Reshaping a minibinder against a TetR-type protein

A tryptophan, with its broad indole ring, sits on a helix at this binding site, amid a hydrophobic surface bordered by charged residues. The target is an HTH tetR-type domain-containing protein from Microbacteriaceae, and the binder is a 69-residue miniprotein with two helices. All structures and outcomes here are computed predictions, not measurements.

Target sequence: MDLFLERGFDDVTVGDIAHAAGVTERTFFRYFADKREVLFVDQAAYQAYFLDALAVSTATTPMALIEDALRGGAEFFPEERRLWSRTRQQIIDSSPGLLERESLKRASLTNALGAALTVRGTAAIAAALAAQTGTAVFYIAYGAWTTQLETRTFIELLDATIDEFRTLLA

Starting binder: SLSIKEMKEILKSLLAWAFMKVLMIKFAESSKDDSEEERERKEREIRKLRRVIRKIARAADELEEEEEQ

Folding the sequences together gives this model.
Amino acid sequence: MDLFLERGFDDVTVGDIAHAAGVTERTFFRYFADKREVLFVDQAAYQAYFLDALAVSTATTPMALIEDALRGGAEFFPEERRLWSRTRQQIIDSSPGLLERESLKRASLTNALGAALTVRGTAAIAAALAAQTGTAVFYIAYGAWTTQLETRTFIELLDATIDEFRTLLA
Amino acid sequence: SLSIKEMKEILKSLLAWAFMKVLMIKFAESSKDDSEEERERKEREIRKLRRVIRKIARAADELEEEEEQ
């Protein structure tokens, strides 16, 4: 793995991916525009987990609405998805271009959550703060969940991270 | 019930997962600590994944044909 990480995803061609998978480049490009798309599918479905939970929440404060959204988002990451998520993150961490795209993906979620809070009546600054705080909490839990020795489920880690945030504010 | 568009997105997602698993194994192959037994195990997993990828791609092609009818 160390030599692989030193080469990085940037050195892997579509030809390499297709050959390893036993298909042609033409078959690969039938479904994906480039090699990076394999890592960034399901964006709309991913965001829907958060936004649907926010939309049906009966919470009355922006932070409580966001916490409900985060728990909805956590359903995207059952235990069966842990190994895939860990490997995906290792690949992203090996490439500056992929890190940039991951950052844009996370910013897109933050903007969607902020917009949804505004629709629910939250003032602009409060919505922005709650959305930024929520995604920070979510991705701190995600980082812990994808470490090699971690055995807790994502929802357990998310709840623990929310509790830690509350302690910080006390 | 799922629409044809929803089924296509699911199959694309499954293809992404399968390609990702192949990448996982191929990247791990660069480890200098791999024994010959570990290499053989990874090759068997790759062969299984290739069969899965072909099945998913075939299902996606069948959905395209149905949509055209």

Each variant is made from the best design so far and compared with it. Replacements are always in the binder.

The first variant changes Leu23 to Lys and Phe27 to Met, both in the first helix. Leu23 rests against target Ile17, and Phe27 against target Phe4, Phe9 and Ile91. For binding, the pair is predicted to be strongly detrimental. No reliable pose emerges. A charge among hydrophobic residues may be costly, as may the lost ring, but the effects cannot be separated.

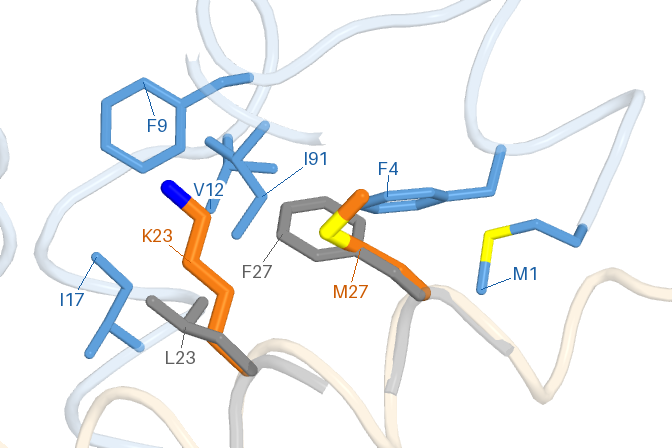
Leu23 to Lys and Phe27 to Met, laid onto the earlier pose near target Phe4, Phe9, Ile17 and Ile91, with old side chains gray, new ones orange and target residues blue. Throughout, dashed lines are the polar contacts of just the one model drawn; the text follows the consensus of the predictions, so the two can differ.

Next, Phe27 to Trp accompanies Arg50 to Phe. Arg50, in the second helix, hydrogen-bonds to the backbone of target His19 and Ala20. Bearing these replacements, the binder is expected to bind far less strongly, and its placement is uncertain. Phenylalanine cannot make those hydrogen bonds, and tryptophan may be too bulky at position 27.

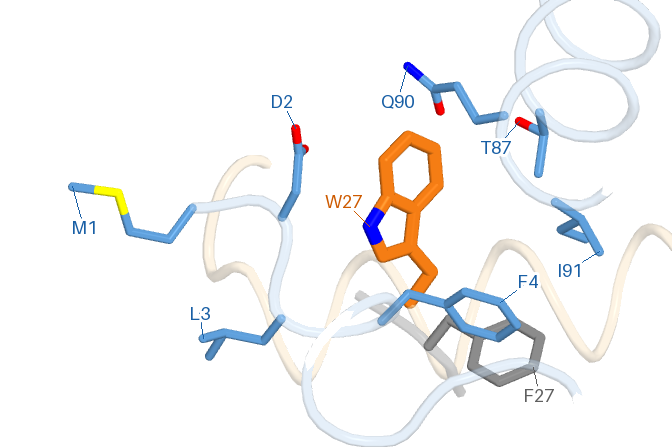
Phe27 to Trp, with target Phe4, Thr87 and Ile91.

Another variant takes Phe19 to Arg and Ala57 to Asp. Phe19 nestles among target Ile17, Ala21, Val23, Phe28 and Phe32, while Ala57 lies against target Tyr31. Predicted affinity is severely compromised, with no dependable pose. Both replacements put charge where nonpolar side chains fit, which probably carries a penalty for shedding water.

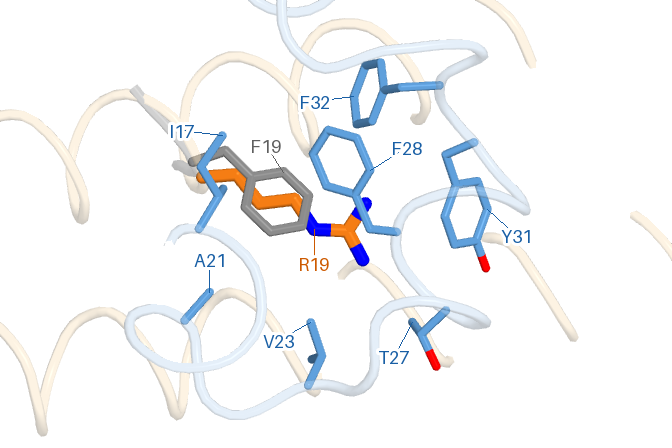
Phe19 to Arg, laid onto the earlier pose among target Ile17, Val23, Phe28 and Phe32.

Phe27 to Asn, on its own, changes the residue touching target Phe4, Phe9 and Ile91. This variant is predicted to bind worse and cannot be placed with confidence. A small polar amide is probably a poor substitute for a ring on this oily patch.

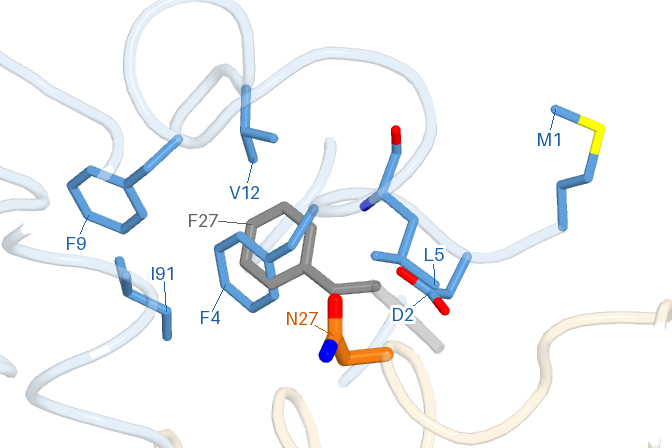
Phe27 to Asn, with target Phe4, Phe9 and Ile91.

Leu15 to Glu is then combined with Phe19 to Arg. Leu15 covers target Tyr31 and Phe32, adjoining the cluster around Phe19. In the model, the pair hurts binding badly and leaves no trustworthy pose. Arg19 is common to two large losses, which casts suspicion on it, though it is never tested alone.

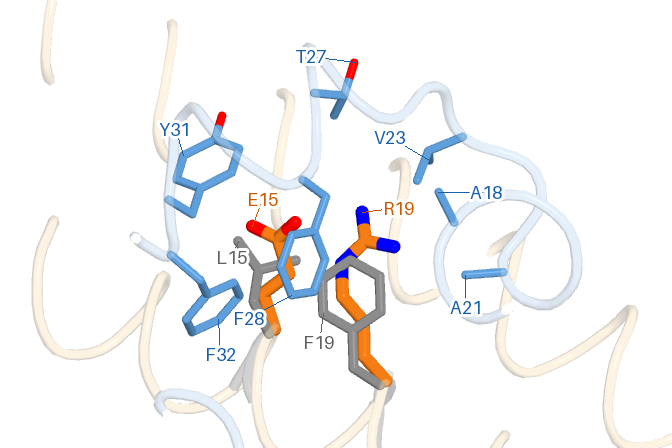
Leu15 to Glu and Phe19 to Arg, laid onto the earlier pose near target Phe28, Tyr31 and Phe32.

Trp17 to Arg alters a first-helix residue that leans on target Arg81 and Trp84. For predicted binding, the replacement is beneficial, and it is carried forward. Arg17 forms a salt bridge with target Asp42. At this charged border, an ion pair seems to be worth more than the ring's packing.

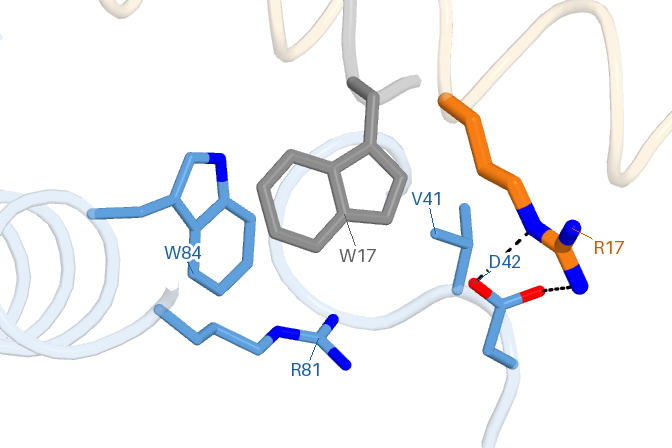
Trp17 to Arg, with target Asp42, Arg81 and Trp84.

The next variant changes Arg17 to Gln and Phe27 to Glu. Arg17 holds that salt bridge, and Phe27 now touches target Phe4, Thr87 and Ile91. With both replacements, the binder is expected to bind much more weakly, and no pose is convincing. Losing the ion pair and placing an acid on a hydrophobic patch could each contribute.

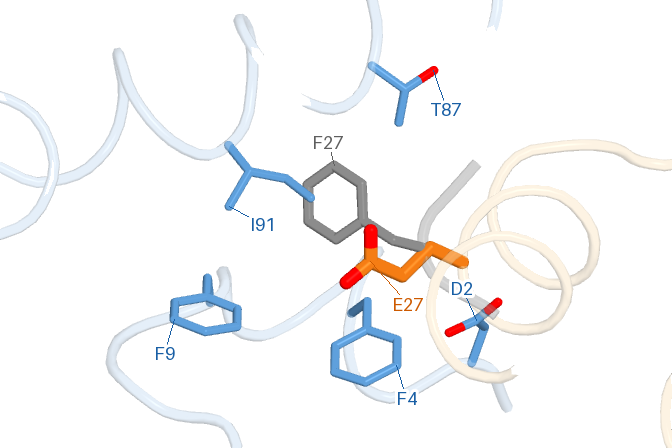
Phe27 to Glu, laid onto the earlier pose near target Phe4, Thr87 and Ile91.

Ser13 to Thr comes with Met24 to Leu. Ser13 hydrogen-bonds to target Asp42, and Met24 lies on target Trp84 and Thr87. Predicted affinity improves, and both are kept. Thr13 only grazes Asp42, while Leu24 retains the methionine's partners and adds target Arg88. Binder Leu23 also reaches target Leu39, though a few other contacts lapse. Snugger packing may explain the gain, but neither replacement can be credited alone.

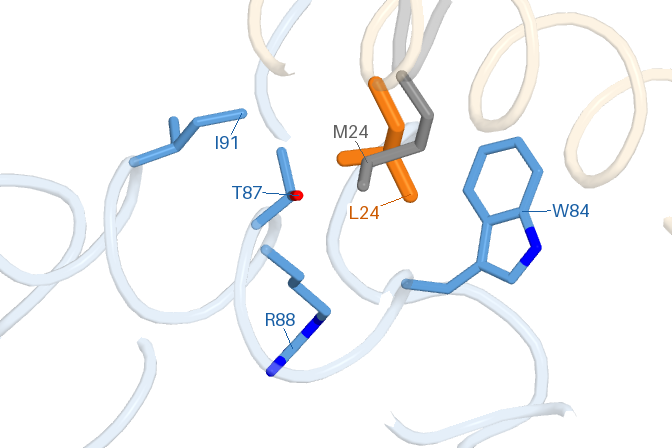
Met24 to Leu, with target Trp84, Thr87 and Arg88.

Arg17 to His is paired with Glu29 to Arg. Arg17 is bridged to target Asp42, whereas Glu29, in the binder's loop, just brushes target Asp2. The variant is predicted to bind worse. His17 makes only faint contact with target Asp42 and Arg81, and Arg29 finds no firm partner. Histidine, shorter and mostly uncharged, gives up the salt bridge, a plausible cause.

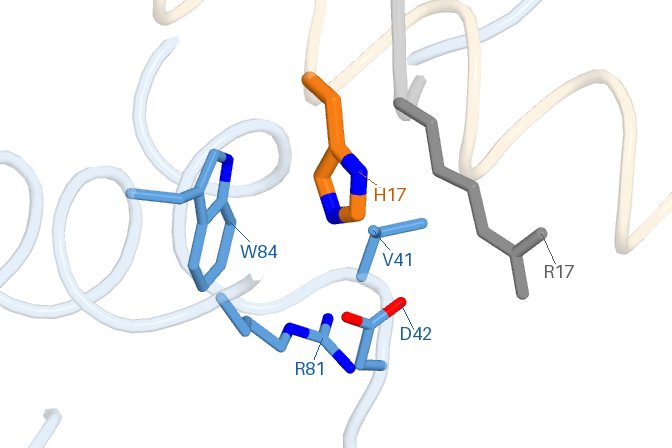
Arg17 to His, with target Asp42, Arg81 and Trp84.

Glu29 to Tyr and Glu43 to Asp involve the same loop residue and a second-helix residue with no lasting target contact. Evaluated computationally, they hurt binding greatly. Tyr29 skims target Leu83 and Thr87, and Asp43 stays clear. Binder Arg17 comes close to the like charge of target Arg81, and some first-helix packing is lost, but this hardly explains so large a drop.

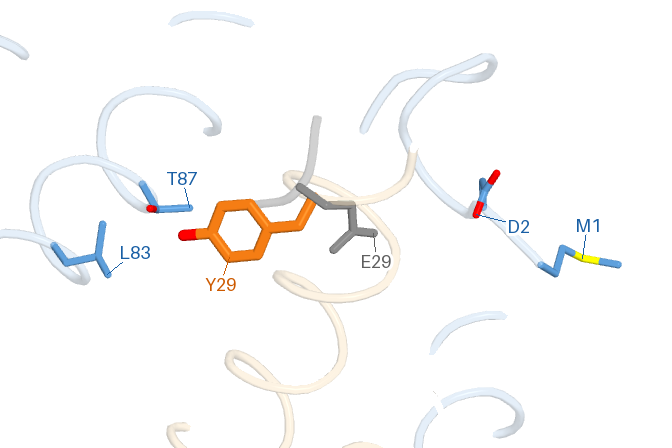
Glu29 to Tyr, with target Asp2, Leu83 and Thr87.

Met20 to Ile and Leu23 to Tyr change the middle of the first helix. Met20 touches target Val38, Leu39 and Val41, and Leu23 touches target Phe4, Phe9, Ile17, Val38 and Leu39. For binding, the pair is predicted to be beneficial, and it joins the best design so far. The pose shifts. Ile20 settles against target Phe9, Val38, Leu39 and Trp84. Tyr23 contacts target Gly8, Phe9, Val12, Ile17 and Ile91, and hydrogen-bonds to the backbone of target Arg7 and Phe9. Binder Thr13 gains a hydrogen bond to target Asp42, while Arg17 loses its salt bridge. Tyrosine may suit this pocket by offering both a ring and a hydroxyl, though the credit is shared with Ile20.

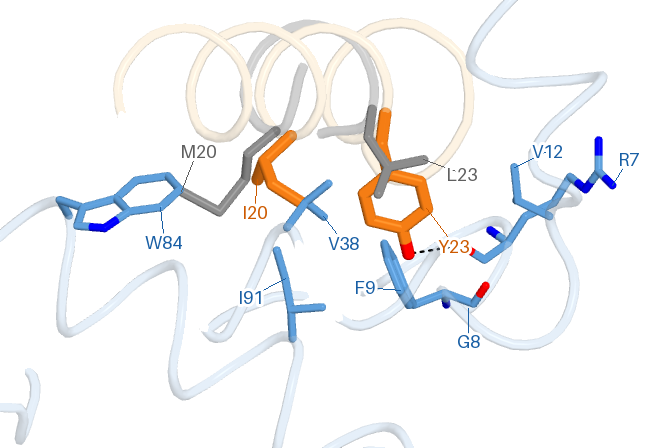
Met20 to Ile and Leu23 to Tyr, with the old binder laid onto the new pose near target Arg7, Phe9, Val38 and Trp84.

Arg50 to Gln is tried with Arg58 to Ala. Arg50 hydrogen-bonds to the backbone of target Ala20 and touches target Ala21 and Gly22, while Arg58 has no regular partner. Bearing these replacements, the binder has about the same predicted strength, so neither is adopted. Gln50 reproduces the arginine's contacts, suggesting that the charge is dispensable.

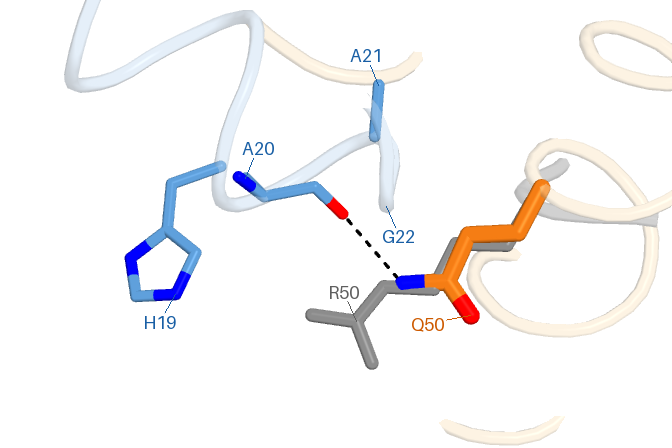
Arg50 to Gln, with target Ala20, Ala21 and Gly22.

Asp61 to Glu lengthens a second-helix acid that forms a salt bridge with target Arg30 and a hydrogen bond with target Tyr31. Predicted affinity is essentially unaltered, and Asp61 stays. Glu61 scarcely reaches either partner, but binder Glu64 picks up Arg30, which may compensate.

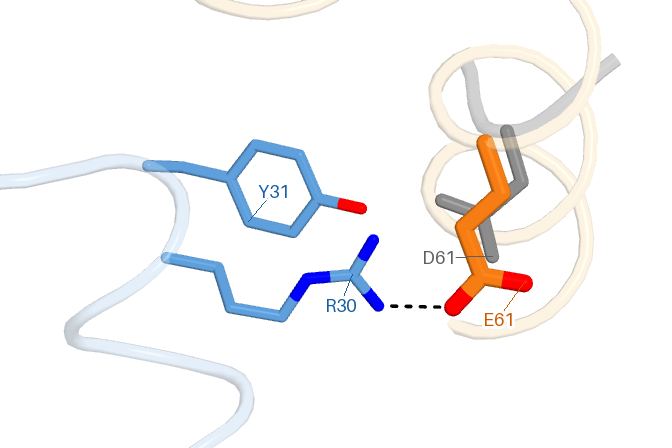
Asp61 to Glu, with target Arg30 and Tyr31.

Lys42 to His changes a second-helix residue with no consistent target contact. This variant is predicted to bind far worse. His42 has no partner either, yet the pose moves: binder Lys12 loses its salt bridge to target Glu37, and Thr13 its packing on target Val41 and Asp42. The contacts do not reveal why this replacement moves the binder.

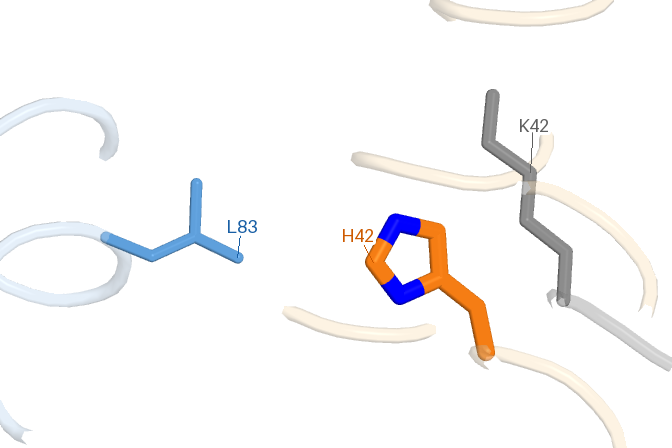
Lys42 to His, with the old binder laid onto the new pose and target Leu83 drawn.

Lys32 to Gln, at a loop position without a steady partner, accompanies Arg50 to Gln, beside target Ala20. By prediction, they neither help nor hurt binding appreciably, and are set aside. Gln32 remains free and Gln50 again keeps the backbone hydrogen bond, probably leaving the interface little changed.

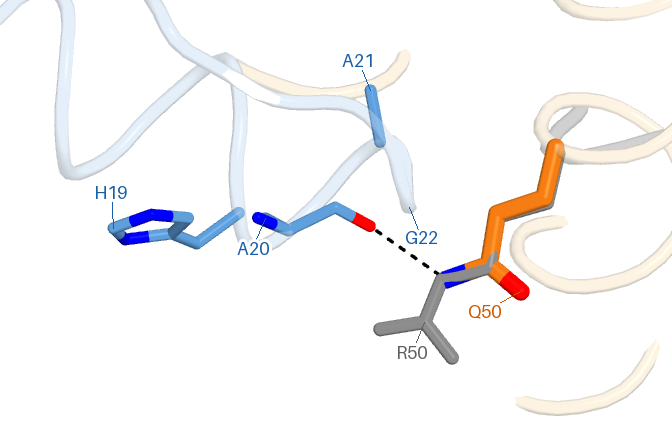
Arg50 to Gln, with target His19, Ala20, Ala21 and Gly22.

Lys12 to Arg changes a first-helix residue that pairs with target Glu37, hydrogen-bonds to the backbone of target Tyr31, and touches target Phe32 and Val41. For predicted binding, it is about neutral, and Lys12 remains. Arg12 keeps everything except the Val41 contact, so either long, positive side chain appears to serve.

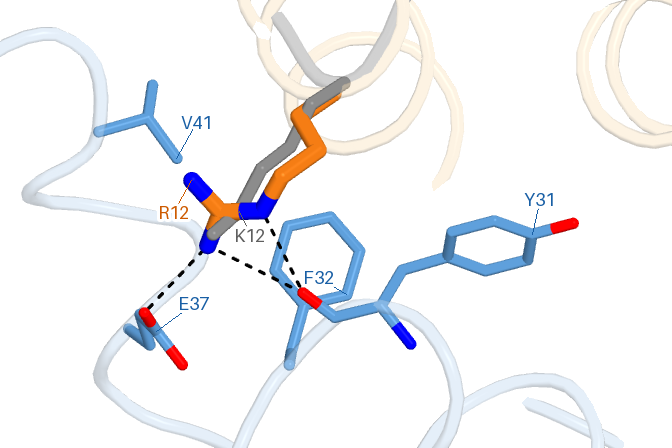
Lys12 to Arg, with target Tyr31, Phe32, Glu37 and Val41.

The best design overall carries Ser13 to Thr, Trp17 to Arg, Met20 to Ile, Leu23 to Tyr and Met24 to Leu. It is predicted to bind far better than the starting binder, with a confidently modelled interface.

Final binder: SLSIKEMKEILKTLLARAFIKVYLIKFAESSKDDSEEERERKEREIRKLRRVIRKIARAADELEEEEEQ

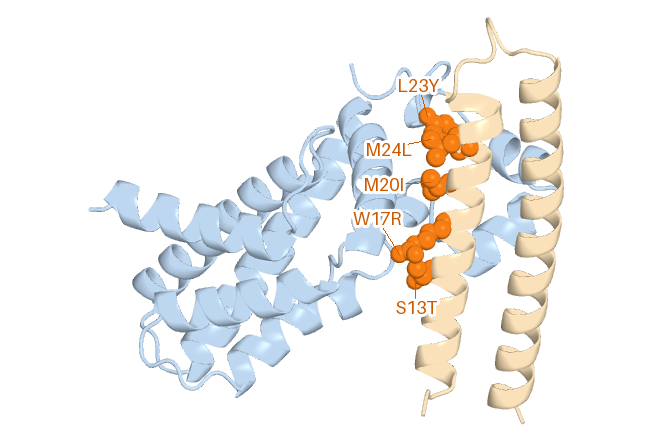
The final complex, with the target pale blue, the binder pale orange and the side chains that differ from the start as orange spheres.

The predictions favor a binder whose first helix presents a largely hydrophobic face. Leu15 and Phe19 cover the region around target Phe32, Ile20 meets target Val38, Leu39 and Trp84, and Leu24 meets target Thr87 and Ile91. Tyr23 adds hydrogen bonds to the backbone of the target's loop, and Phe27 is preferred to every alternative tried, though only asparagine is tested alone.

Around that face, the models favor polar partners: lysine or arginine at binder position 12 for target Glu37, Thr13 for target Asp42, arginine or glutamine at 50 for the target backbone, and an acid near 61 for target Arg30. Arg17 is favored over tryptophan in the earlier pose, although it ends up against target Trp84 and near the like charge of target Arg81. The predictions argue against new charges at binder positions 15, 19, 23, 27 and 57, all judged from paired replacements, and against assuming that residues with little target contact, such as Glu29 and Lys42, are free to change.